# Substitutions in a nanobody against shikimate kinase

The target was shikimate kinase from Eubacteriales: MNNIILIGFSQSGKTTVGKLLAEKTQQSFIELEEELELEHQKSIGELIAEIGMEKFRAIEKAAIEKLMSRKNKVVAVRSNTIVDEETAEILPRIGTVVYLQTDREELRRRLEQDKVLNPAKAESFDEDEFCQQIAKKEPLFFQISGIIIQTAGKTPEDIVNEILLLL

The starting design was a nanobody: QVKLQESGGGLVQPGESLTLSCAVSVRIYSFKGLGWYRQAPGKQREMVASIDYVGTTDYLDSVKGRFTVSRDNTKNTVKLQMNSLKPEDTAIYYCNARNLLWGKPVDYWGQGTQVTVSS

In silico complex, binder last:
Amino acid sequence: MNNIILIGFSQSGKTTVGKLLAEKTQQSFIELEEELELEHQKSIGELIAEIGMEKFRAIEKAAIEKLMSRKNKVVAVRSNTIVDEETAEILPRIGTVVYLQTDREELRRRLEQDKVLNPAKAESFDEDEFCQQIAKKEPLFFQISGIIIQTAGKTPEDIVNEILLLL
Amino acid sequence: QVKLQESGGGLVQPGESLTLSCAVSVRIYSFKGLGWYRQAPGKQREMVASIDYVGTTDYLDSVKGRFTVSRDNTKNTVKLQMNSLKPEDTAIYYCNARNLLWGKPVDYWGQGTQVTVSS
Repeated sequence: MNNIILIGFSQSGKTTVGKLLAEKTQQSFIELEEELELEHQKSIGELIAEIGMEKFRAIEKAAIEKLMSRKNKVVAVRSNTIVDEETAEILPRIGTVVYLQTDREELRRRLEQDKVLNPAKAESFDEDEFCQQIAKKEPLFFQISGIIIQTAGKTPEDIVNEILLLL
Repeated sequence: QVKLQESGGGLVQPGESLTLSCAVSVRIYSFKGLGWYRQAPGKQREMVASIDYVGTTDYLDSVKGRFTVSRDNTKNTVKLQMNSLKPEDTAIYYCNARNLLWGKPVDYWGQGTQVTVSS
């Protein structure tokens, strides 16, 4: 079974969908950020503070490249990892890239709900910055993806079933 | 399974219009590209019109300005509006959907619908 790479913006459901997809395909699920944190015994923020962004990006890129030798994985890759075309182009060589695309209104709704549940984060939300991040990165997500799934109004089960139909 | 079903073909006079429609069994948003190809007798299948995920369209030079490709996400269909039809447009028209698996194109095809423009 080839690797499946899930990409998408924050709140797109990558983790929930990824775990269910891996269960249904009898694959192992990897959250790349969590794997890095376990390997280095530090949060991503702590690691960046210790070694700087440039060295962190090198570690991150190396972790992505190591996925090329792995098989039978469903891998969630956070949008923060996909920072340039060079990094983005590695992913299609690892496996089939599935973009979990959530429309901007649904993403905004989910972020607003998360802000209510986590008020400390409310101060940092900037809708203009959020829209700029989408505009900056979504062309790369489209470029590298092989399958695109619209997530709005669907359960994780619906999304997984759609992915399976297209594999 | 992914299925594409064309409709709207037929026999018309030069200068008339036809609308082809393609019903798709999975959400059309799931494809990197959608489009229409045609094959005239004795010729190779050629791309006529395409529309990608972001809405960018492309057309065969000989149909540009006469044909318009579109998608209707509510009805889950891909359409080809063909205006000012000419005898050289006579062909079997195929709906196409494309994704990439492991970076390689995977195409899904309909069975085709005949368009005949009288000479």

Every structure and binding outcome here came from computation, not experiment. Numbering runs sequentially along each chain rather than by an antibody scheme.

The nanobody sat against the target strand spanning Ile147 to Gln150. In CDR1, Ser30 paired backbones with target Ile148, Lys32 hydrogen-bonded to the backbone preceding that strand, and Phe31 rested on target Leu166. CDR2 covered target Phe142, while CDR3 reached across target Gly146 and Ile147 to Asn2 and Thr96. All substitutions were in the binder.

## Trp102 to Ser

Trp102, in CDR3, lay against target Asn2, Ile94 and Gly95, its backbone hydrogen-bonded to Thr96. Serine likely made the nanobody a tighter binder, and this design became the current lead. Ser102 kept the Gly95 and Thr96 contacts and hydrogen-bonded to Asn2, suggesting that this spot suits a small polar residue.

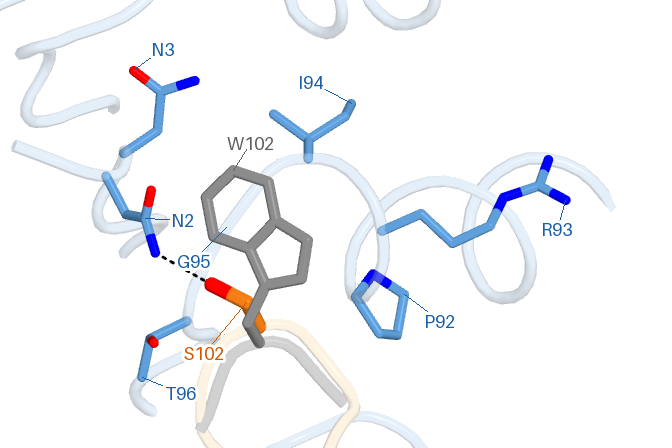
Trp102 to Ser near target Asn2, Gly95 and Thr96, with the old side chain gray, the new one orange and target residues blue. Each close-up shows one of several predicted models, with close polar atoms joined by dashes; some don't hold up in repeat predictions, and the text doesn't count them.

## Ser30 to Gly and Tyr53 to Val

Ser30 hydrogen-bonded to target Ile148, and Tyr53, in CDR2, covered target Phe142 and Ile148. The pair appeared to impair predicted binding and was dropped. Val53 kept both neighbors, but Gly30 only grazed the strand, perhaps because flexible glycine loosened the pairing.

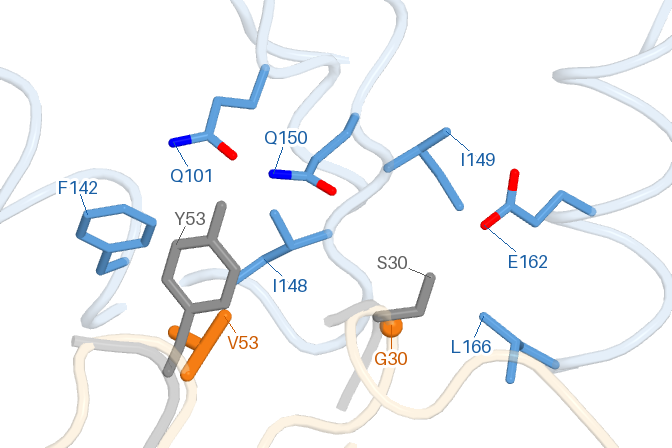
Ser30 to Gly and Tyr53 to Val near target Phe142 and Ile148.

## Ser30 to Leu

Ser30, the partner of target Ile148, next became leucine. Against the current lead, the computed outcome was strongly negative for binding. No reliable pose emerged; a bulky, branched side chain may crowd the paired backbones.

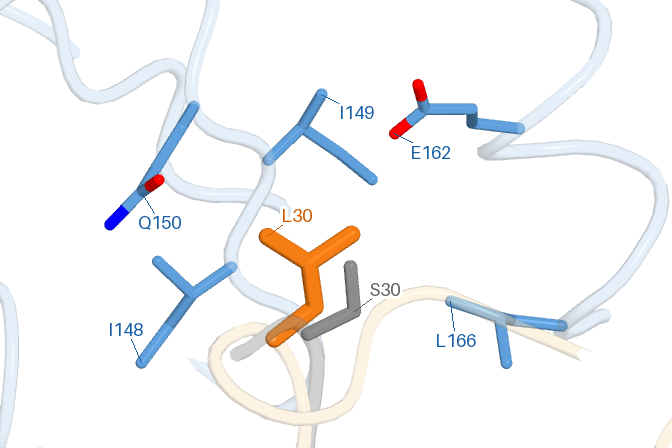
Ser30 to Leu, overlaid on the earlier pose, near target Ile148 and Glu162.

## Lys32 to His

Lys32 hydrogen-bonded to the backbone of target Phe142, Gln143 and Ser145. With histidine, predicted binding was severely impaired. The nanobody's placement became uncertain, plausibly because histidine lacks the reach and steady positive charge that suit carbonyls at a helix end.

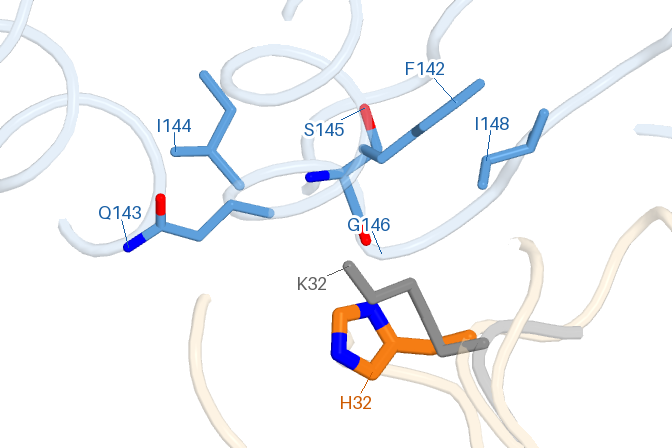
Lys32 to His near target Phe142, Gln143 and Ser145.

## Ser102 to Pro

Ser102 hydrogen-bonded to target Asn2 and, through its backbone, Thr96. Proline was predicted to make a far looser binder than the current lead. No dependable complex resulted. Proline lacks both a hydroxyl and a backbone NH, and may also have distorted the loop.

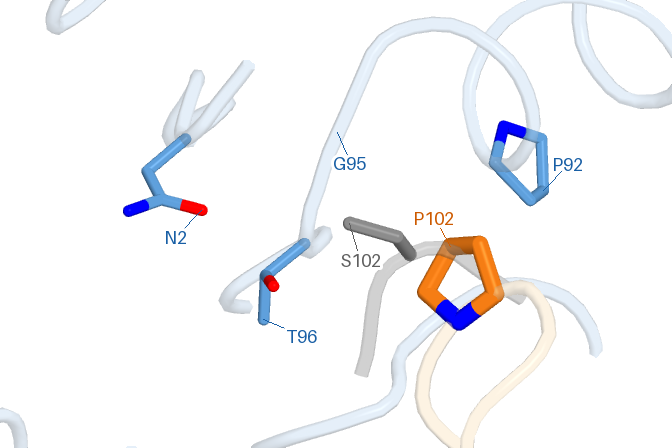
Ser102 to Pro near target Asn2 and Thr96.

## Leu101 to Trp

Leu101, in CDR3, nestled against target Ile147 and Leu167. Tryptophan appeared to impair modelled binding greatly. The pose was unresolved, but the indole may have been too large for this hydrophobic patch.

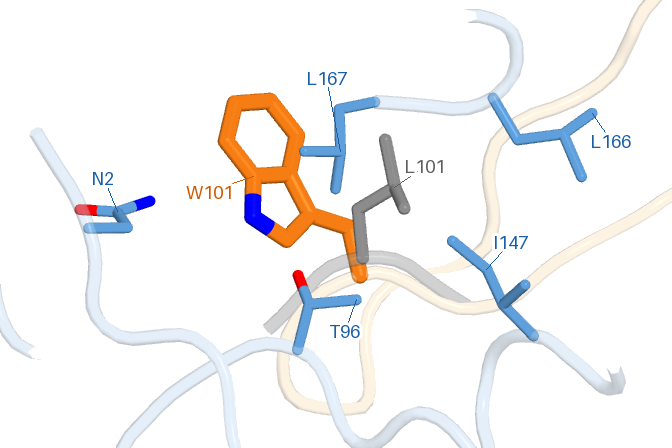
Leu101 to Trp, overlaid on the earlier pose, near target Ile147 and Leu167.

## Val54 to Leu

Val54, in CDR2, touched target Phe142. With leucine, the computed outcome was essentially flat, so valine stayed. Leu54 met the same ring, its extra carbon apparently adding little.

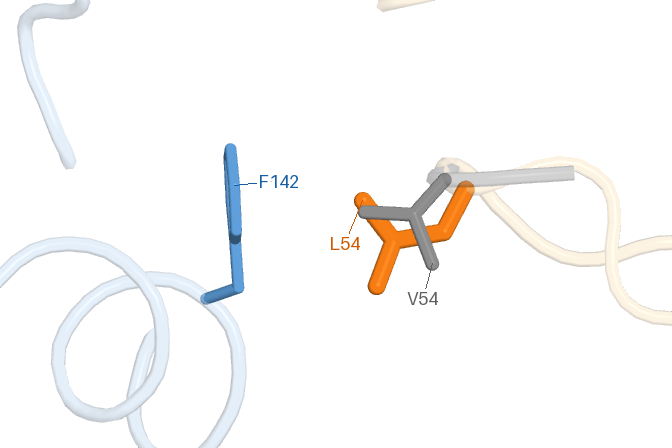
Val54 to Leu beside target Phe142.

## Phe31 to Tyr and Gly103 to Phe

Phe31 rested on target Leu166, and Gly103, in CDR3, shared a backbone hydrogen bond with target Pro92. Predicted binding under these substitutions was sharply impaired, leaving no trustworthy pose. A hydroxyl facing leucine or a ring in a glycine turn could each have been responsible.

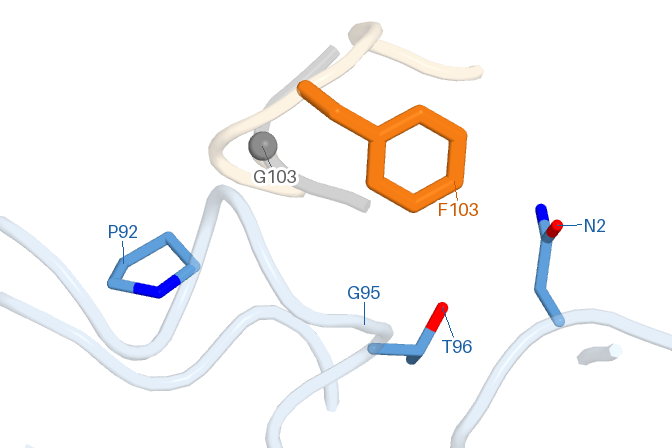
Gly103 to Phe, overlaid on the earlier pose, near target Pro92 and Gly95.

## Tyr29 to Leu and Ser30 to Asp

In CDR1, Tyr29 lay against target Gln150 while Ser30 held target Ile148. The pair was expected to make a much looser binder than the current lead. Its placement was unreliable. Aspartate may have repelled target Glu162, though losing the tyrosine ring could also have mattered.

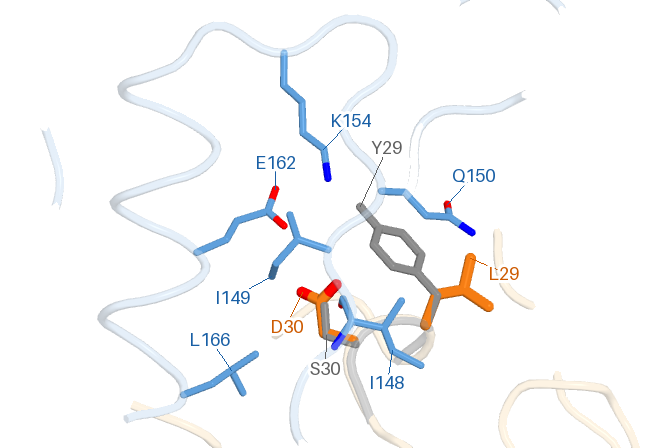
Tyr29 to Leu and Ser30 to Asp, overlaid on the earlier pose, near target Ile148, Gln150 and Glu162.

## Ser30 to Asn and Ser102 to Asp

Ser30 bonded to target Ile148, and Ser102 to target Asn2 and Thr96. The substitutions appeared to have little effect on predicted binding and were not kept. Asp102 preserved both bonds. Asn30 lost the backbone pairing but still bonded to Ile148, and possibly compensated by hydrogen-bonding to target Glu162 and touching Leu166.

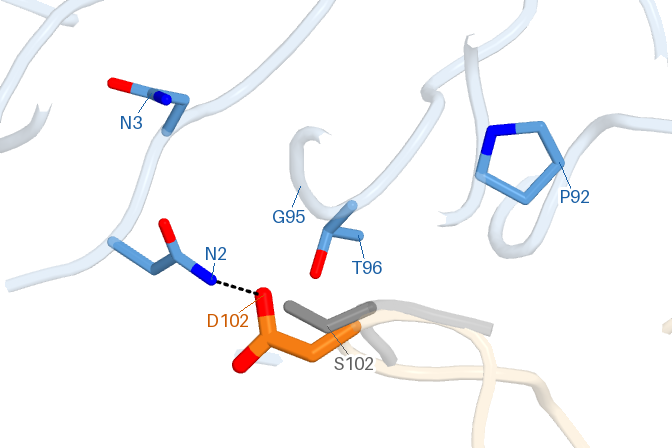
Ser102 to Asp near target Asn2 and Thr96.

## Leu101 to Gly

Leu101, against target Ile147 and Leu167, lost its side chain. Relative to the current lead, the computed outcome was heavily negative. No credible pose remained, perhaps because glycine removed hydrophobic contact and slackened the loop.

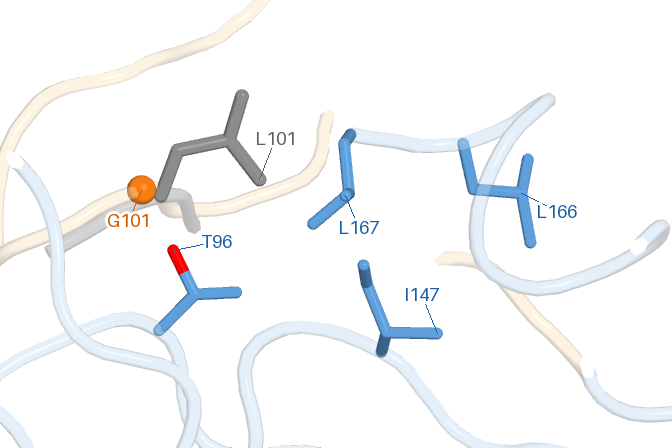
Leu101 to Gly near target Ile147 and Leu167.

## Tyr53 to His and Leu100 to Tyr

Tyr53 covered target Phe142 and Ile148, while Leu100, in CDR3, touched target Gly146 and paired with its backbone. Predicted binding was improved, and this design became the current lead. His53 kept both neighbors and Tyr100 the backbone bond; binder Lys32 gained contact with target Ile148 but lost its bond to Gln143. These contacts did not clearly explain the gain.

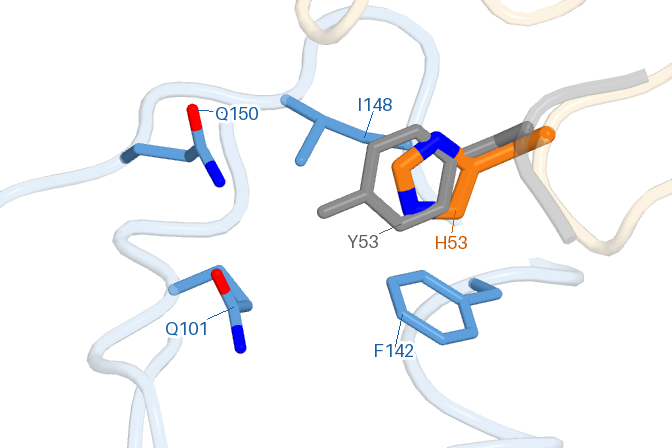
Tyr53 to His near target Phe142 and Ile148.

## Arg27 to Asn and Asn99 to Ile

Arg27, in CDR1, sat near the similarly charged target Lys154, and Asn99, in CDR3, touched target Gly146 and Ile147. The pair was predicted to make a tighter binder and was carried forward. Asn27 hydrogen-bonded to target Gln150, and Ile99 bridged target Ile147 and Leu166. Binder Tyr108 gained a bond to the Leu166 backbone, while Leu101 eased off Ile147. Relieved repulsion and a better hydrophobic match may both have helped.

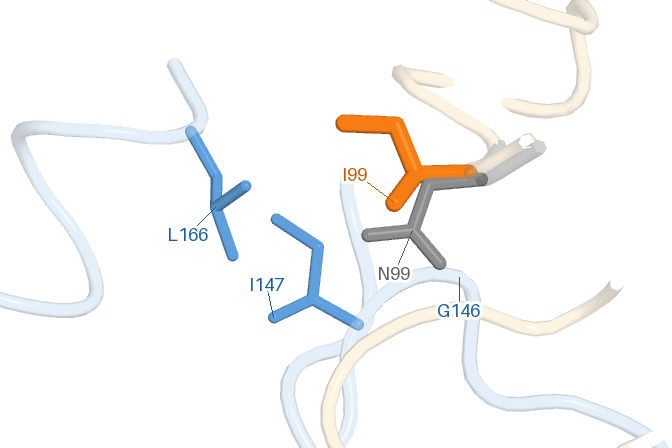
Asn99 to Ile near target Ile147 and Leu166.

## Ile99 to Val and Leu101 to Asn

Ile99 spanned target Ile147 and Leu166, while Leu101 now only brushed that patch. The substitutions appeared to impair computed binding and were dropped. Asn101 hydrogen-bonded to target Thr96, but Val99 no longer reached Leu166, and binder Tyr108 lost its bond there. Reduced hydrophobic coverage was a plausible cause.

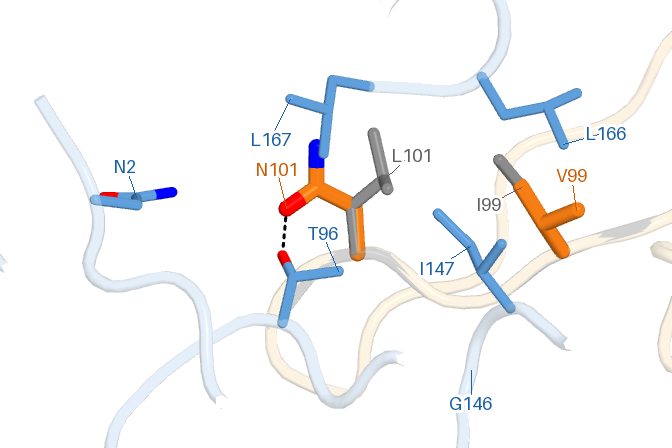
Ile99 to Val and Leu101 to Asn near target Thr96, Ile147 and Leu166.

## Asn27 to Tyr and Tyr108 to Arg

Asn27 bonded to target Gln150, and Tyr108, in CDR3, to the backbone of target Leu166. The computed outcome was about flat, and the current lead stood. Arg108 preserved the backbone bond, while Tyr27 merely skimmed target Lys154, suggesting that the Gln150 bond was dispensable.

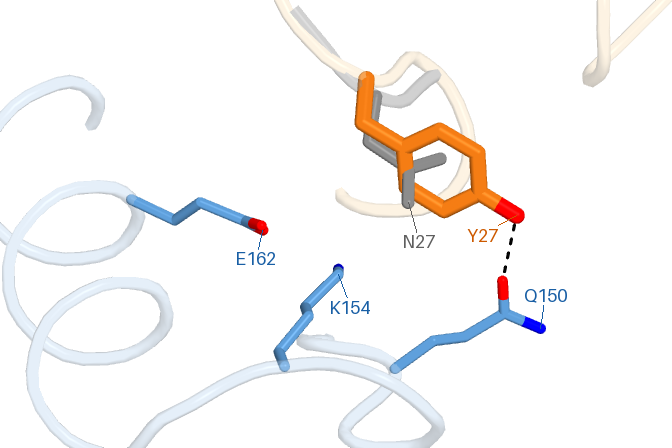
Asn27 to Tyr near target Gln150 and Lys154.

## Asn27 to Arg and Ile99 to Lys

Asn27 engaged target Gln150, and Ile99 covered target Ile147 and Leu166. With both made positive, predicted binding was greatly impaired and the pose uncertain. Arginine may have restored repulsion with target Lys154, while lysine brought charge to a hydrophobic surface.

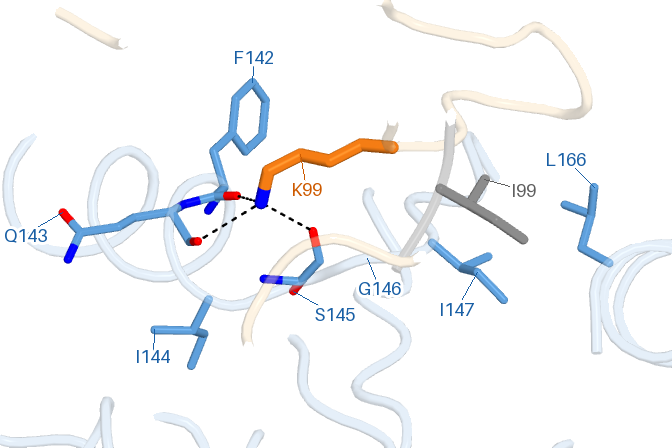
Ile99 to Lys near target Gly146, Ile147 and Leu166.

## Ser30 to Thr and Leu101 to Asp

Ser30 held target Ile148, and Leu101 lightly touched target Thr96, Ile147, Leu166 and Leu167. The pair was modelled as making a far looser binder than the current lead.

Thr30 kept the backbone pairing but lost the side-chain bond, and Asp101 bonded to Thr96. Binder Ser102 traded its backbone bond to Thr96 for one to target Gly95, Gly103 bonded to target Pro92, and Tyr108 leaned on Leu166. Meanwhile, binder Asn27 lost target Gln150 and Ile99 lost Leu166. Charge beside the hydrophobic patch may have shifted CDR3, though neither substitution was tested alone.

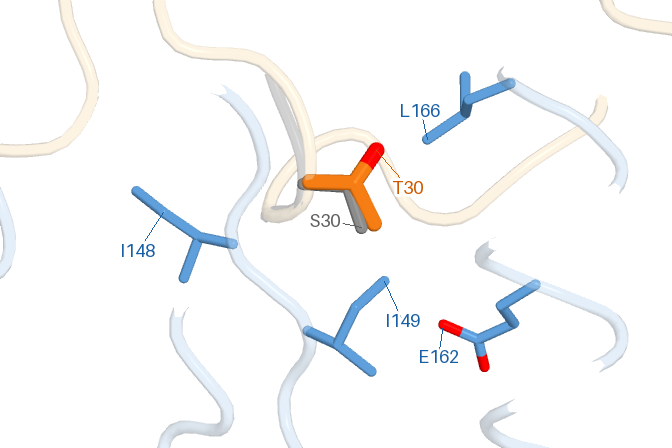
Ser30 to Thr near target Ile148 and Glu162.

## The final design

The best design combined Trp102 to Ser, Tyr53 to His, Leu100 to Tyr, Arg27 to Asn and Asn99 to Ile. It had a confidently modelled interface and was predicted to bind far better than the start.

Its sequence was: QVKLQESGGGLVQPGESLTLSCAVSVNIYSFKGLGWYRQAPGKQREMVASIDHVGTTDYLDSVKGRFTVSRDNTKNTVKLQMNSLKPEDTAIYYCNARIYLSGKPVDYWGQGTQVTVSS

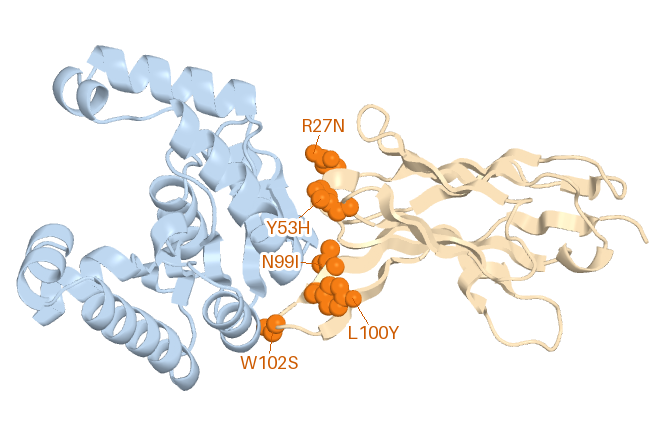
The final complex, with the target pale blue, the binder pale orange and substituted side chains as orange spheres.

## What this target wants

The predictions favored a binder that grips exposed target backbone, with Ser30 at Ile148, Lys32 at Phe142 and Ser145, and the backbone of residue 100 at Gly146. They also favored hydrophobic Phe31, Ile99 and Leu101 around target Ile147, Leu166 and Leu167, and a ring at binder position 53 over target Phe142. A small polar residue suited binder position 102, and an uncharged one suited 27, although the evidence for 27, 31, 53, 99 and 100 came only from paired substitutions.

In the binder, the predictions argued against leucine at 30, histidine at 32, proline at 102, and either extreme of size at 101. Less directly, they discouraged positive charge near target Lys154, negative charge near Glu162, and any charge against the hydrophobic patch.